# Designing a minibinder for an RloB-like protein

A phenylalanine on one of the target's helices is the landmark of this binding site, with a strand and further helices completing the surface. The target is an RloB-like protein from Cyclobacteriaceae, possibly just one domain of it, and the binder is a 75-residue miniprotein. All structures and binding effects here are computed predictions, not experimental results.

Target sequence: MDVILKETSETKKGQETALHRFIRYKDKLTLKSNVTVIINQPCIEIWLLLHFEYTGAPFANCASATRRLLNHMEDYSKSQKYYTREGDDIYIKLKEFLLIAIPNSQKFRTFDMKNPDRAFSGMNKLFEILGLV

Starting binder: QSEELKKDIVEFLNLAFEIGLNAVVVPPEEHVYLRKKKKEGSKIKSLPNISKSKKVKKEDKEELVRKVLKILSEN

Predicted starting complex, target first:
Amino acid sequence: MDVILKETSETKKGQETALHRFIRYKDKLTLKSNVTVIINQPCIEIWLLLHFEYTGAPFANCASATRRLLNHMEDYSKSQKYYTREGDDIYIKLKEFLLIAIPNSQKFRTFDMKNPDRAFSGMNKLFEILGLV
Amino acid sequence: QSEELKKDIVEFLNLAFEIGLNAVVVPPEEHVYLRKKKKEGSKIKSLPNISKSKKVKKEDKEELVRKVLKILSEN
């Protein structure tokens, strides 16, 4: 996200920003290629956070989302060991809260180009495509 | 057609990485695409899209989700 904010303030008049290119490519994929694009802003931790609370607040970076997640998952670690622990992986840990996370994720309609630093997760779409919800 | 779509997906995922956004791409027929941050640079990962198999079990779908989450945790 820092790149988007910095680039916007420094971009010469008339040049396309990286954010505008991103949106153009996203639109190309979704409208012309019938492709589902899933975005997590700032990172996957926003999807994890939605298992406990809804938020549309801005998050400048992954660290800020992680700090918020730690209020709910005090032992959380962004590590392979934590995510893949046999018998207690990240999916198992959060599965009982999935019925909370899906509606929270669905509250985001489309990625908001005007507020690109706001929390966003489209991960509900992965579960819907797979028929898990 | 398939090669052109794959090229567009790769370009999109690289651009998402450049601007600091976490992205997963699911085309209608083939694979789940996502980018993995690595020491030697970023690599695009392609995971089989199992939603079309007539004999796909719930456990297989859940395993795909586990793989996606694992890869995204590395970003």

In the starting model, the binder's first helix lies against that phenylalanine, target F22, and nearby Y25. A binder strand pairs with the backbone of target T36, I38 and N40, and the second helix covers target I44, Y83, Y91 and L130. Each step changes the reference, meaning the best design so far, which is initially the starting binder. Changed positions always belong to the binder.

## Step 1: S to A at position 73

Problem. What follows from changing S to A at position 73, at the end of the second helix?

Solution. Predicted binding is essentially unchanged. Alanine rests against target Y83 just as serine does, so the hydroxyl appears dispensable. The reference stays.

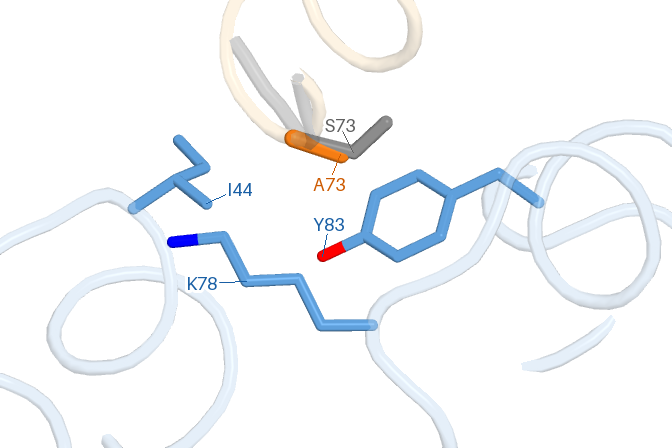
S to A at position 73 near target I44, K78 and Y83, with the old side chain gray, the new one orange and target residues blue. These views use one predicted model apiece and draw its polar contacts as dashes; the discussion ignores those that don't recur across predictions.

## Step 2: I to E at position 19, L to F at position 21, K to A at position 70

Problem. How does the binder fare with an acid in the first helix, a ring in the following loop and a trimmed lysine in the second helix?

Solution. The predicted effect is neutral. Binder E19 keeps target I4 and A18 but loses F22, while binder F21 keeps F22 and exchanges target Q41 and F111 for L19. Binder A70 gives up packing on target Q80 and T84, but its backbone hydrogen-bonds to Q80, as does binder S73. Gains may offset losses, and nothing is carried forward.

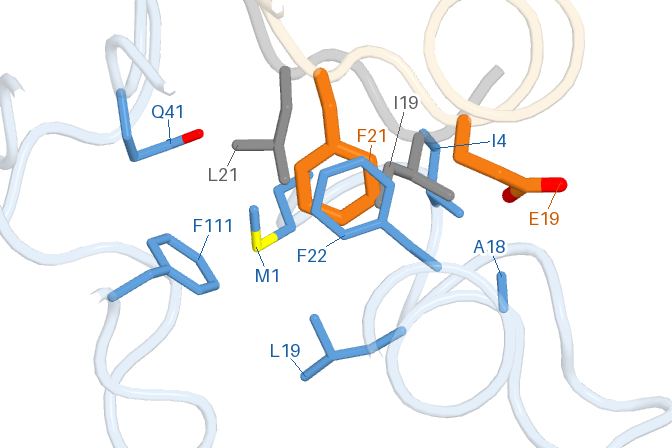
I to E at position 19 and L to F at position 21, near target I4, A18, L19, F22, Q41 and F111.

## Step 3: L to Y at position 21

Problem. What does L to Y at position 21 do by itself?

Solution. The variant is about as good a predicted binder as the reference, which stays. Tyrosine retains target F22, Q41 and F111, adds I4 and I39, and hydrogen-bonds to the backbone of target P116. There is room for a ring, but the added contacts bring no evident benefit.

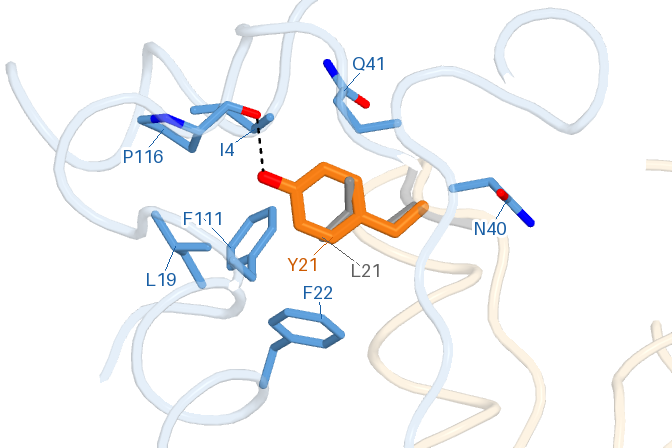
L to Y at position 21, near target I4, F22, Q41, F111 and P116.

## Step 4: E to D at position 11, I to V at position 19, S to Q at position 73

Problem. What happens when two side chains in the first helix shrink and one in the second grows?

Solution. Predicted binding holds level, and the reference stands. Binder D11 still touches target Y25, and binder V19 keeps target A18 and F22 while losing I4. Binder Q73 stays on target Y83 and adds hydrogen bonds with K78 and S79. These positions seem to tolerate some variation in length.

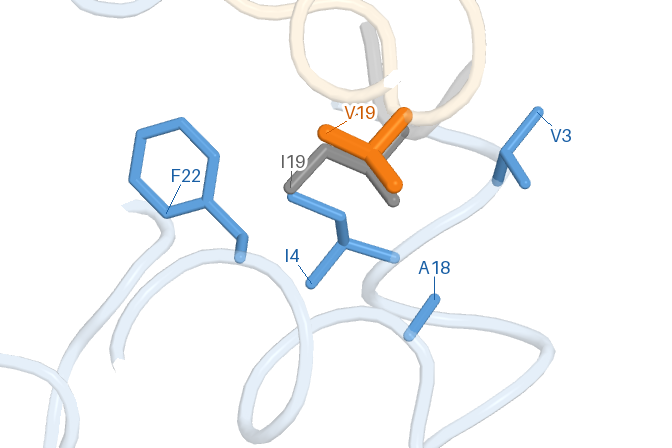
I to V at position 19, near target V3, I4, A18 and F22.

## Step 5: I to Y at position 19, L to S at position 21, S to D at position 73

Problem. How does this combination of tyrosine, serine and aspartate compare with the reference?

Solution. The predicted effect is again neutral, so none is kept. Binder Y19 lies against target L19 and F22, and binder S21 trades nonpolar packing for hydrogen bonds to target N40 and Q41. Binder D73 forms a salt bridge with target K78 but also approaches the like-charged E45, which may cancel the benefit.

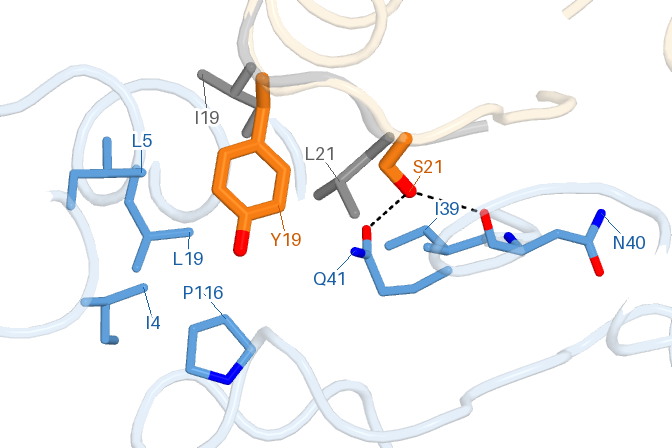
I to Y at position 19 and L to S at position 21, near target I4, L19, I39, N40 and Q41.

## Step 6: E to R at position 74

Problem. What comes of reversing the charge with E to R at position 74, just past the second helix?

Solution. There is no appreciable predicted effect. Glutamate only grazes target Q80, whereas arginine rests against it. Q80 is uncharged, which may be why the sign matters little. The reference stays.

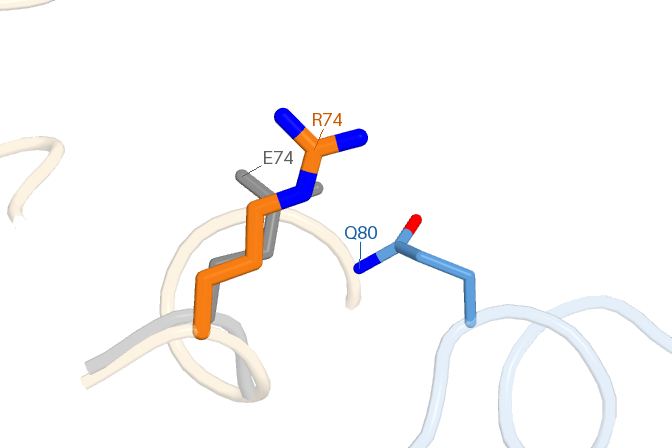
E to R at position 74, beside target Q80.

## Step 7: L to Y at position 15, E to D at position 62, L to D at position 69

Problem. What results from a tyrosine in the first helix and two aspartates in the second?

Solution. The variant is a far poorer predicted binder and is dropped. No reliable arrangement of the complex emerges, so only the old contacts offer clues. Binder L15 sits against target R21, F22 and Y25, binder E62 bonds to target Y91 and K95, and binder L69 fits among target I44, Y83 and I90. Burying a charge in that last, nonpolar patch is plausibly costly, but no single change can be blamed.

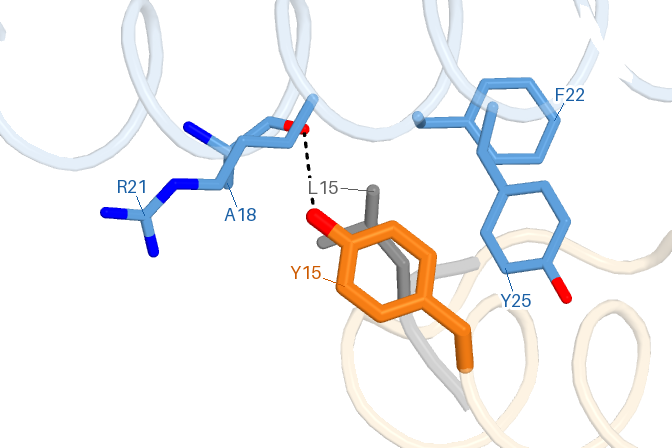
L to Y at position 15, near target A18, R21, F22 and Y25.

## Step 8: E to G at position 74

Problem. What does removing the side chain, with E to G at position 74, do?

Solution. The predicted effect is positive, and this design becomes the reference. Glutamate's glancing touch on target Q80 gives way to no lasting contact, so contacts do not explain the gain. Since arginine makes no difference here, glycine's backbone freedom at the helix end is a likelier cause than removal of the negative charge.

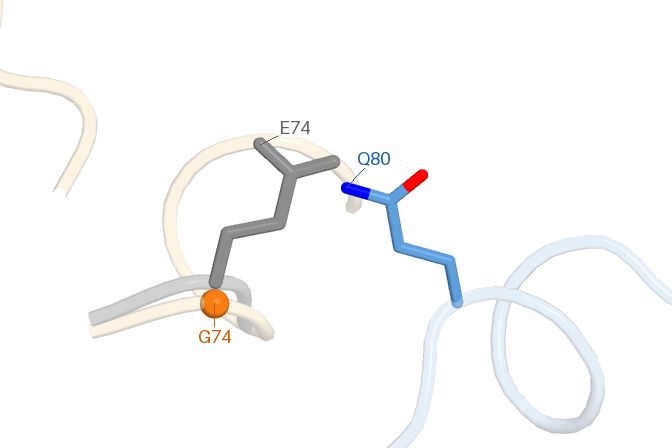
E to G at position 74, beside target Q80.

## Step 9: F to K at position 12, V to F at position 65, L to W at position 69

Problem. How does the binder respond to a lysine in the first helix and two aromatic rings in the second?

Solution. The predicted effect is strongly negative, and the changes are discarded. The complex cannot be modelled with confidence. In the reference, binder F12 nestles among target F22, Y25, K26, L29 and V37, binder V65 meets target Y91 and F127, and binder L69 covers target I44 and I90. Lysine may suit the first pocket badly and the rings may crowd the others, though their effects cannot be separated.

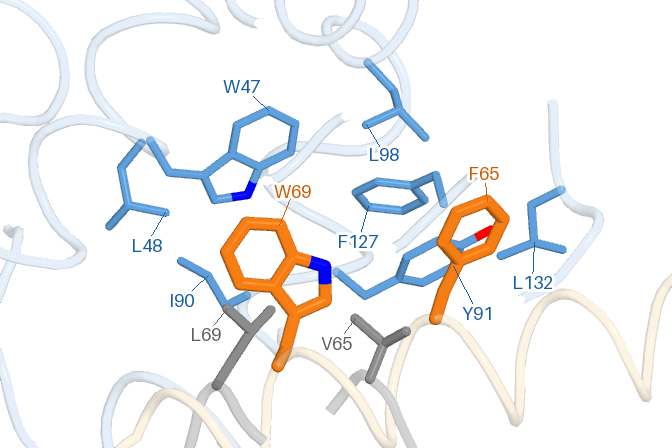
V to F at position 65 and L to W at position 69, near target W47, I90, Y91 and F127.

## Step 10: L to K at position 15, P to R at position 28, S to W at position 73

Problem. What is the effect of new positive charges in the first helix and the loop after the strand, together with a tryptophan in the second helix?

Solution. This is a much poorer predicted binder, so the reference stays. Binder K15 keeps target R21 and Y25 but loses F22. Binder R28 adds a backbone hydrogen bond with target N34, and binder W73 spreads over target K78, S79, Q80 and Y83. Losing leucine's nonpolar fit, with a positive charge now beside target R21, may outweigh those additions, but that change is not tested alone.

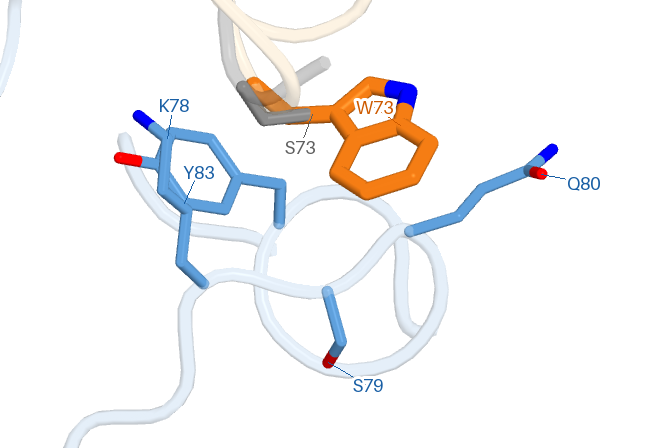
S to W at position 73, near target K78, S79, Q80 and Y83.

## Step 11: N to A at position 22, K to N at position 55, K to L at position 70

Problem. What happens with these changes in the strand, a loop and the second helix?

Solution. The result is a better predicted binder, and all three pass into the new reference. Binder A22 preserves the backbone pairing with target N40 and touches C43. Position 55 has no lasting target contact before or after. Binder L70 keeps target Q80 and T84 and adds Y83, whose ring suits a nonpolar neighbor. Binder L21 also reaches target I39. Improved packing is a reasonable explanation, though the credit belongs to the set.

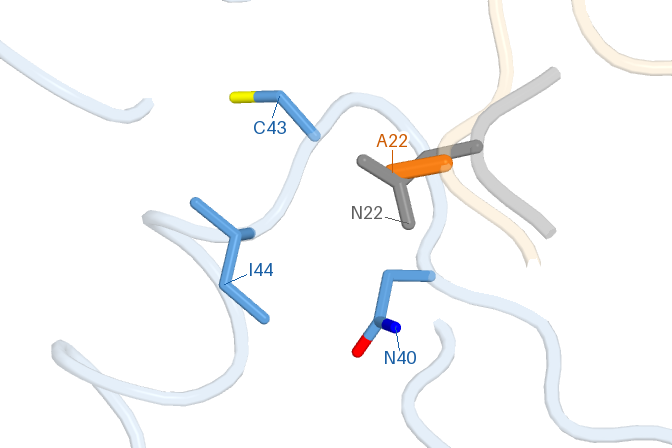
N to A at position 22, near target N40, C43 and I44.

## Step 12: S to D at position 53

Problem. Does S to D at position 53, in a loop, alter predicted binding?

Solution. The predicted effect is negligible, and the reference stays. Neither residue makes steady contact with the target, so the charge probably faces solvent.

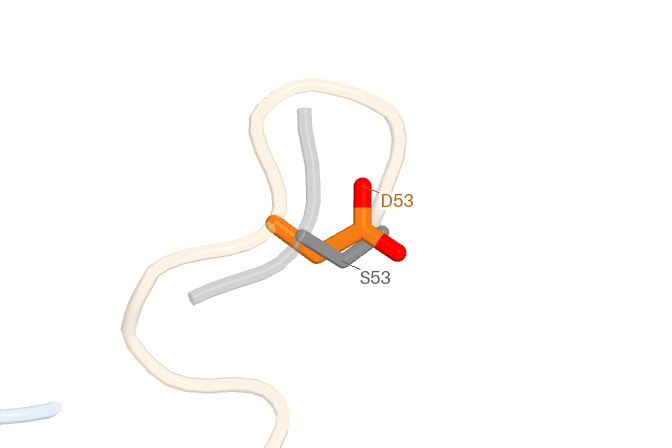
S to D at position 53, with no target residue close enough to draw.

## Step 13: A to S at position 23

Problem. What does adding a hydroxyl to the strand, with A to S at position 23, do?

Solution. The predicted effect is negative, so alanine stays. Alanine brushes target I38, and serine lightly touches F22, I38 and I39. Meanwhile, binder L21 loses target I39 and binder A22 loses target C43. The hydroxyl may sit awkwardly in these nonpolar surroundings and unsettle its neighbors.

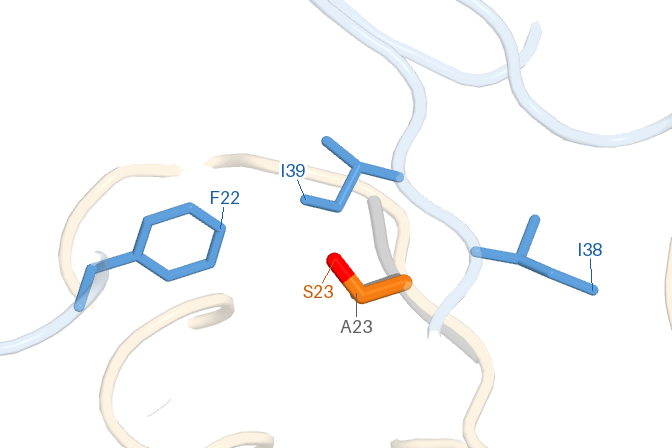
A to S at position 23, near target F22, I38 and I39.

## Step 14: A to S at position 23, V to S at position 56, N to Q at position 75

Problem. How does the same serine fare alongside changes in a loop and at the chain's end?

Solution. This too is a poorer predicted binder and is set aside. Binder S23 makes the same faint contacts, and binder L21 again loses target I39. Position 56 stays clear of the target, while binder Q75 keeps target Q80 and adds S79. Given step 13, the serine at position 23 could account for the decline.

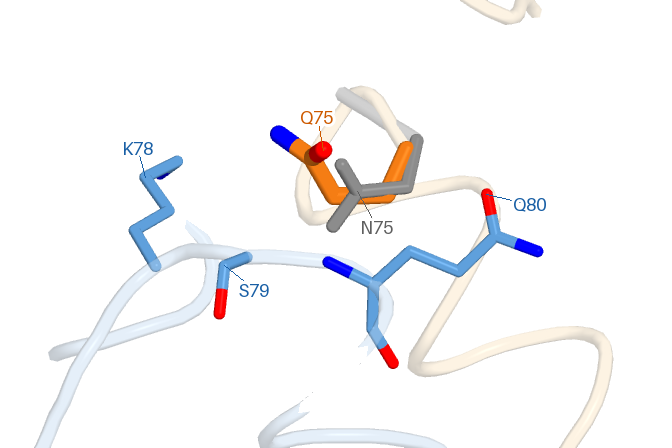
N to Q at position 75, near target K78, S79 and Q80.

## Step 15: F to D at position 12

Problem. What follows from F to D at position 12, in the first helix?

Solution. The predicted effect is large and negative, so phenylalanine stays. The binder shifts, and aspartate forms salt bridges with target K28 and K32, keeping L29 but abandoning F22, Y25, K26 and V37. Binder E11 also loses target R21 and Y25. Surface charge pairs apparently cannot replace a ring filling a nonpolar pocket, which also fits the lysine variant in step 9.

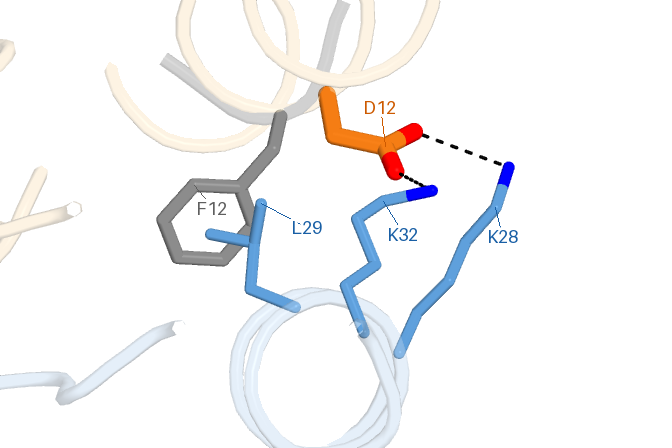
F to D at position 12, near target K28, L29 and K32, with the earlier binder superimposed on the new model.

## Step 16: K to H at position 61

Problem. How does K to H at position 61, in the second helix, compare?

Solution. Histidine gives a poorer predicted binder, and lysine is retained. Both hydrogen-bond to the backbone of target L130 and lie against L130 and L132. Binder L21 loses target I39, far from the change, but the local contacts do not explain the result.

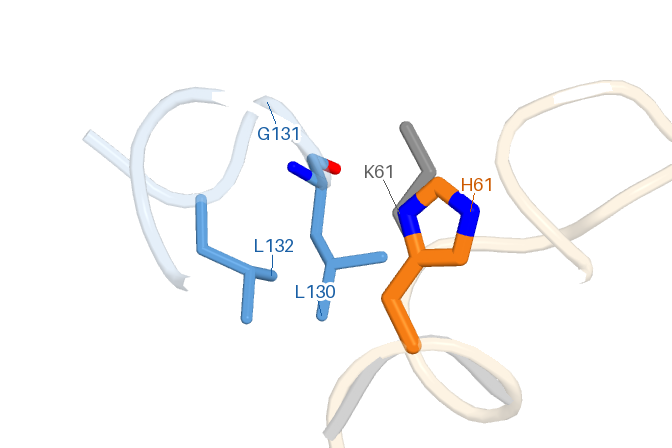
K to H at position 61, near target L130, G131 and L132.

## The final design

The best design comes from step 11 and carries N to A at position 22, K to N at position 55, K to L at position 70 and E to G at position 74. It is a better predicted binder than the start, with a confidently modelled interface.

Final binder: QSEELKKDIVEFLNLAFEIGLAAVVVPPEEHVYLRKKKKEGSKIKSLPNISKSKNVKKEDKEELVRKVLLILSGN

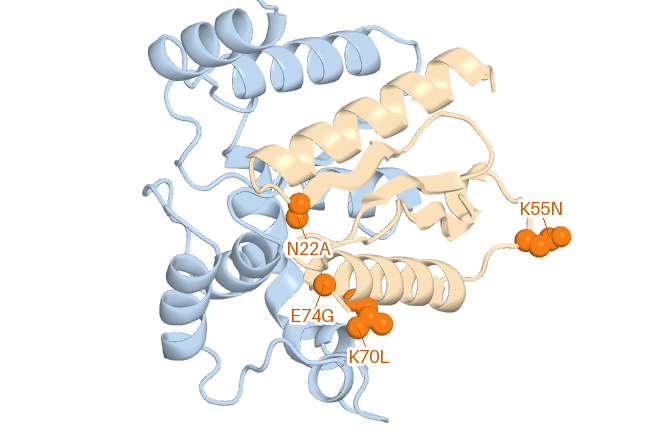
The final complex, with the target pale blue, the binder pale orange and side chains that differ from the start as orange spheres.

## What this target wants from a binder

The predictions favor nonpolar side chains around target F22. The clearest case is binder F12, with L15 supported by combined changes only. Along the strand, they favor keeping the backbone pairing at binder positions 22, 24 and 26, with alanine rather than serine at 23.

On the second helix, the favored design has medium-sized nonpolar residues, V65 and L69, plus E62 and R66 paired with target K95 and D89. Lysine is preferred to histidine at 61. Glycine at 74 helps predicted binding by itself, while A22, N55 and L70 are supported as a group.

Binder positions 19, 21, 53 and 73 look tolerant, and extra contacts at 21 or 73 bring no clear predicted gain. The predictions argue against charge at 12 and, less directly, against charge or added bulk at 15 and 69 and added bulk at 65.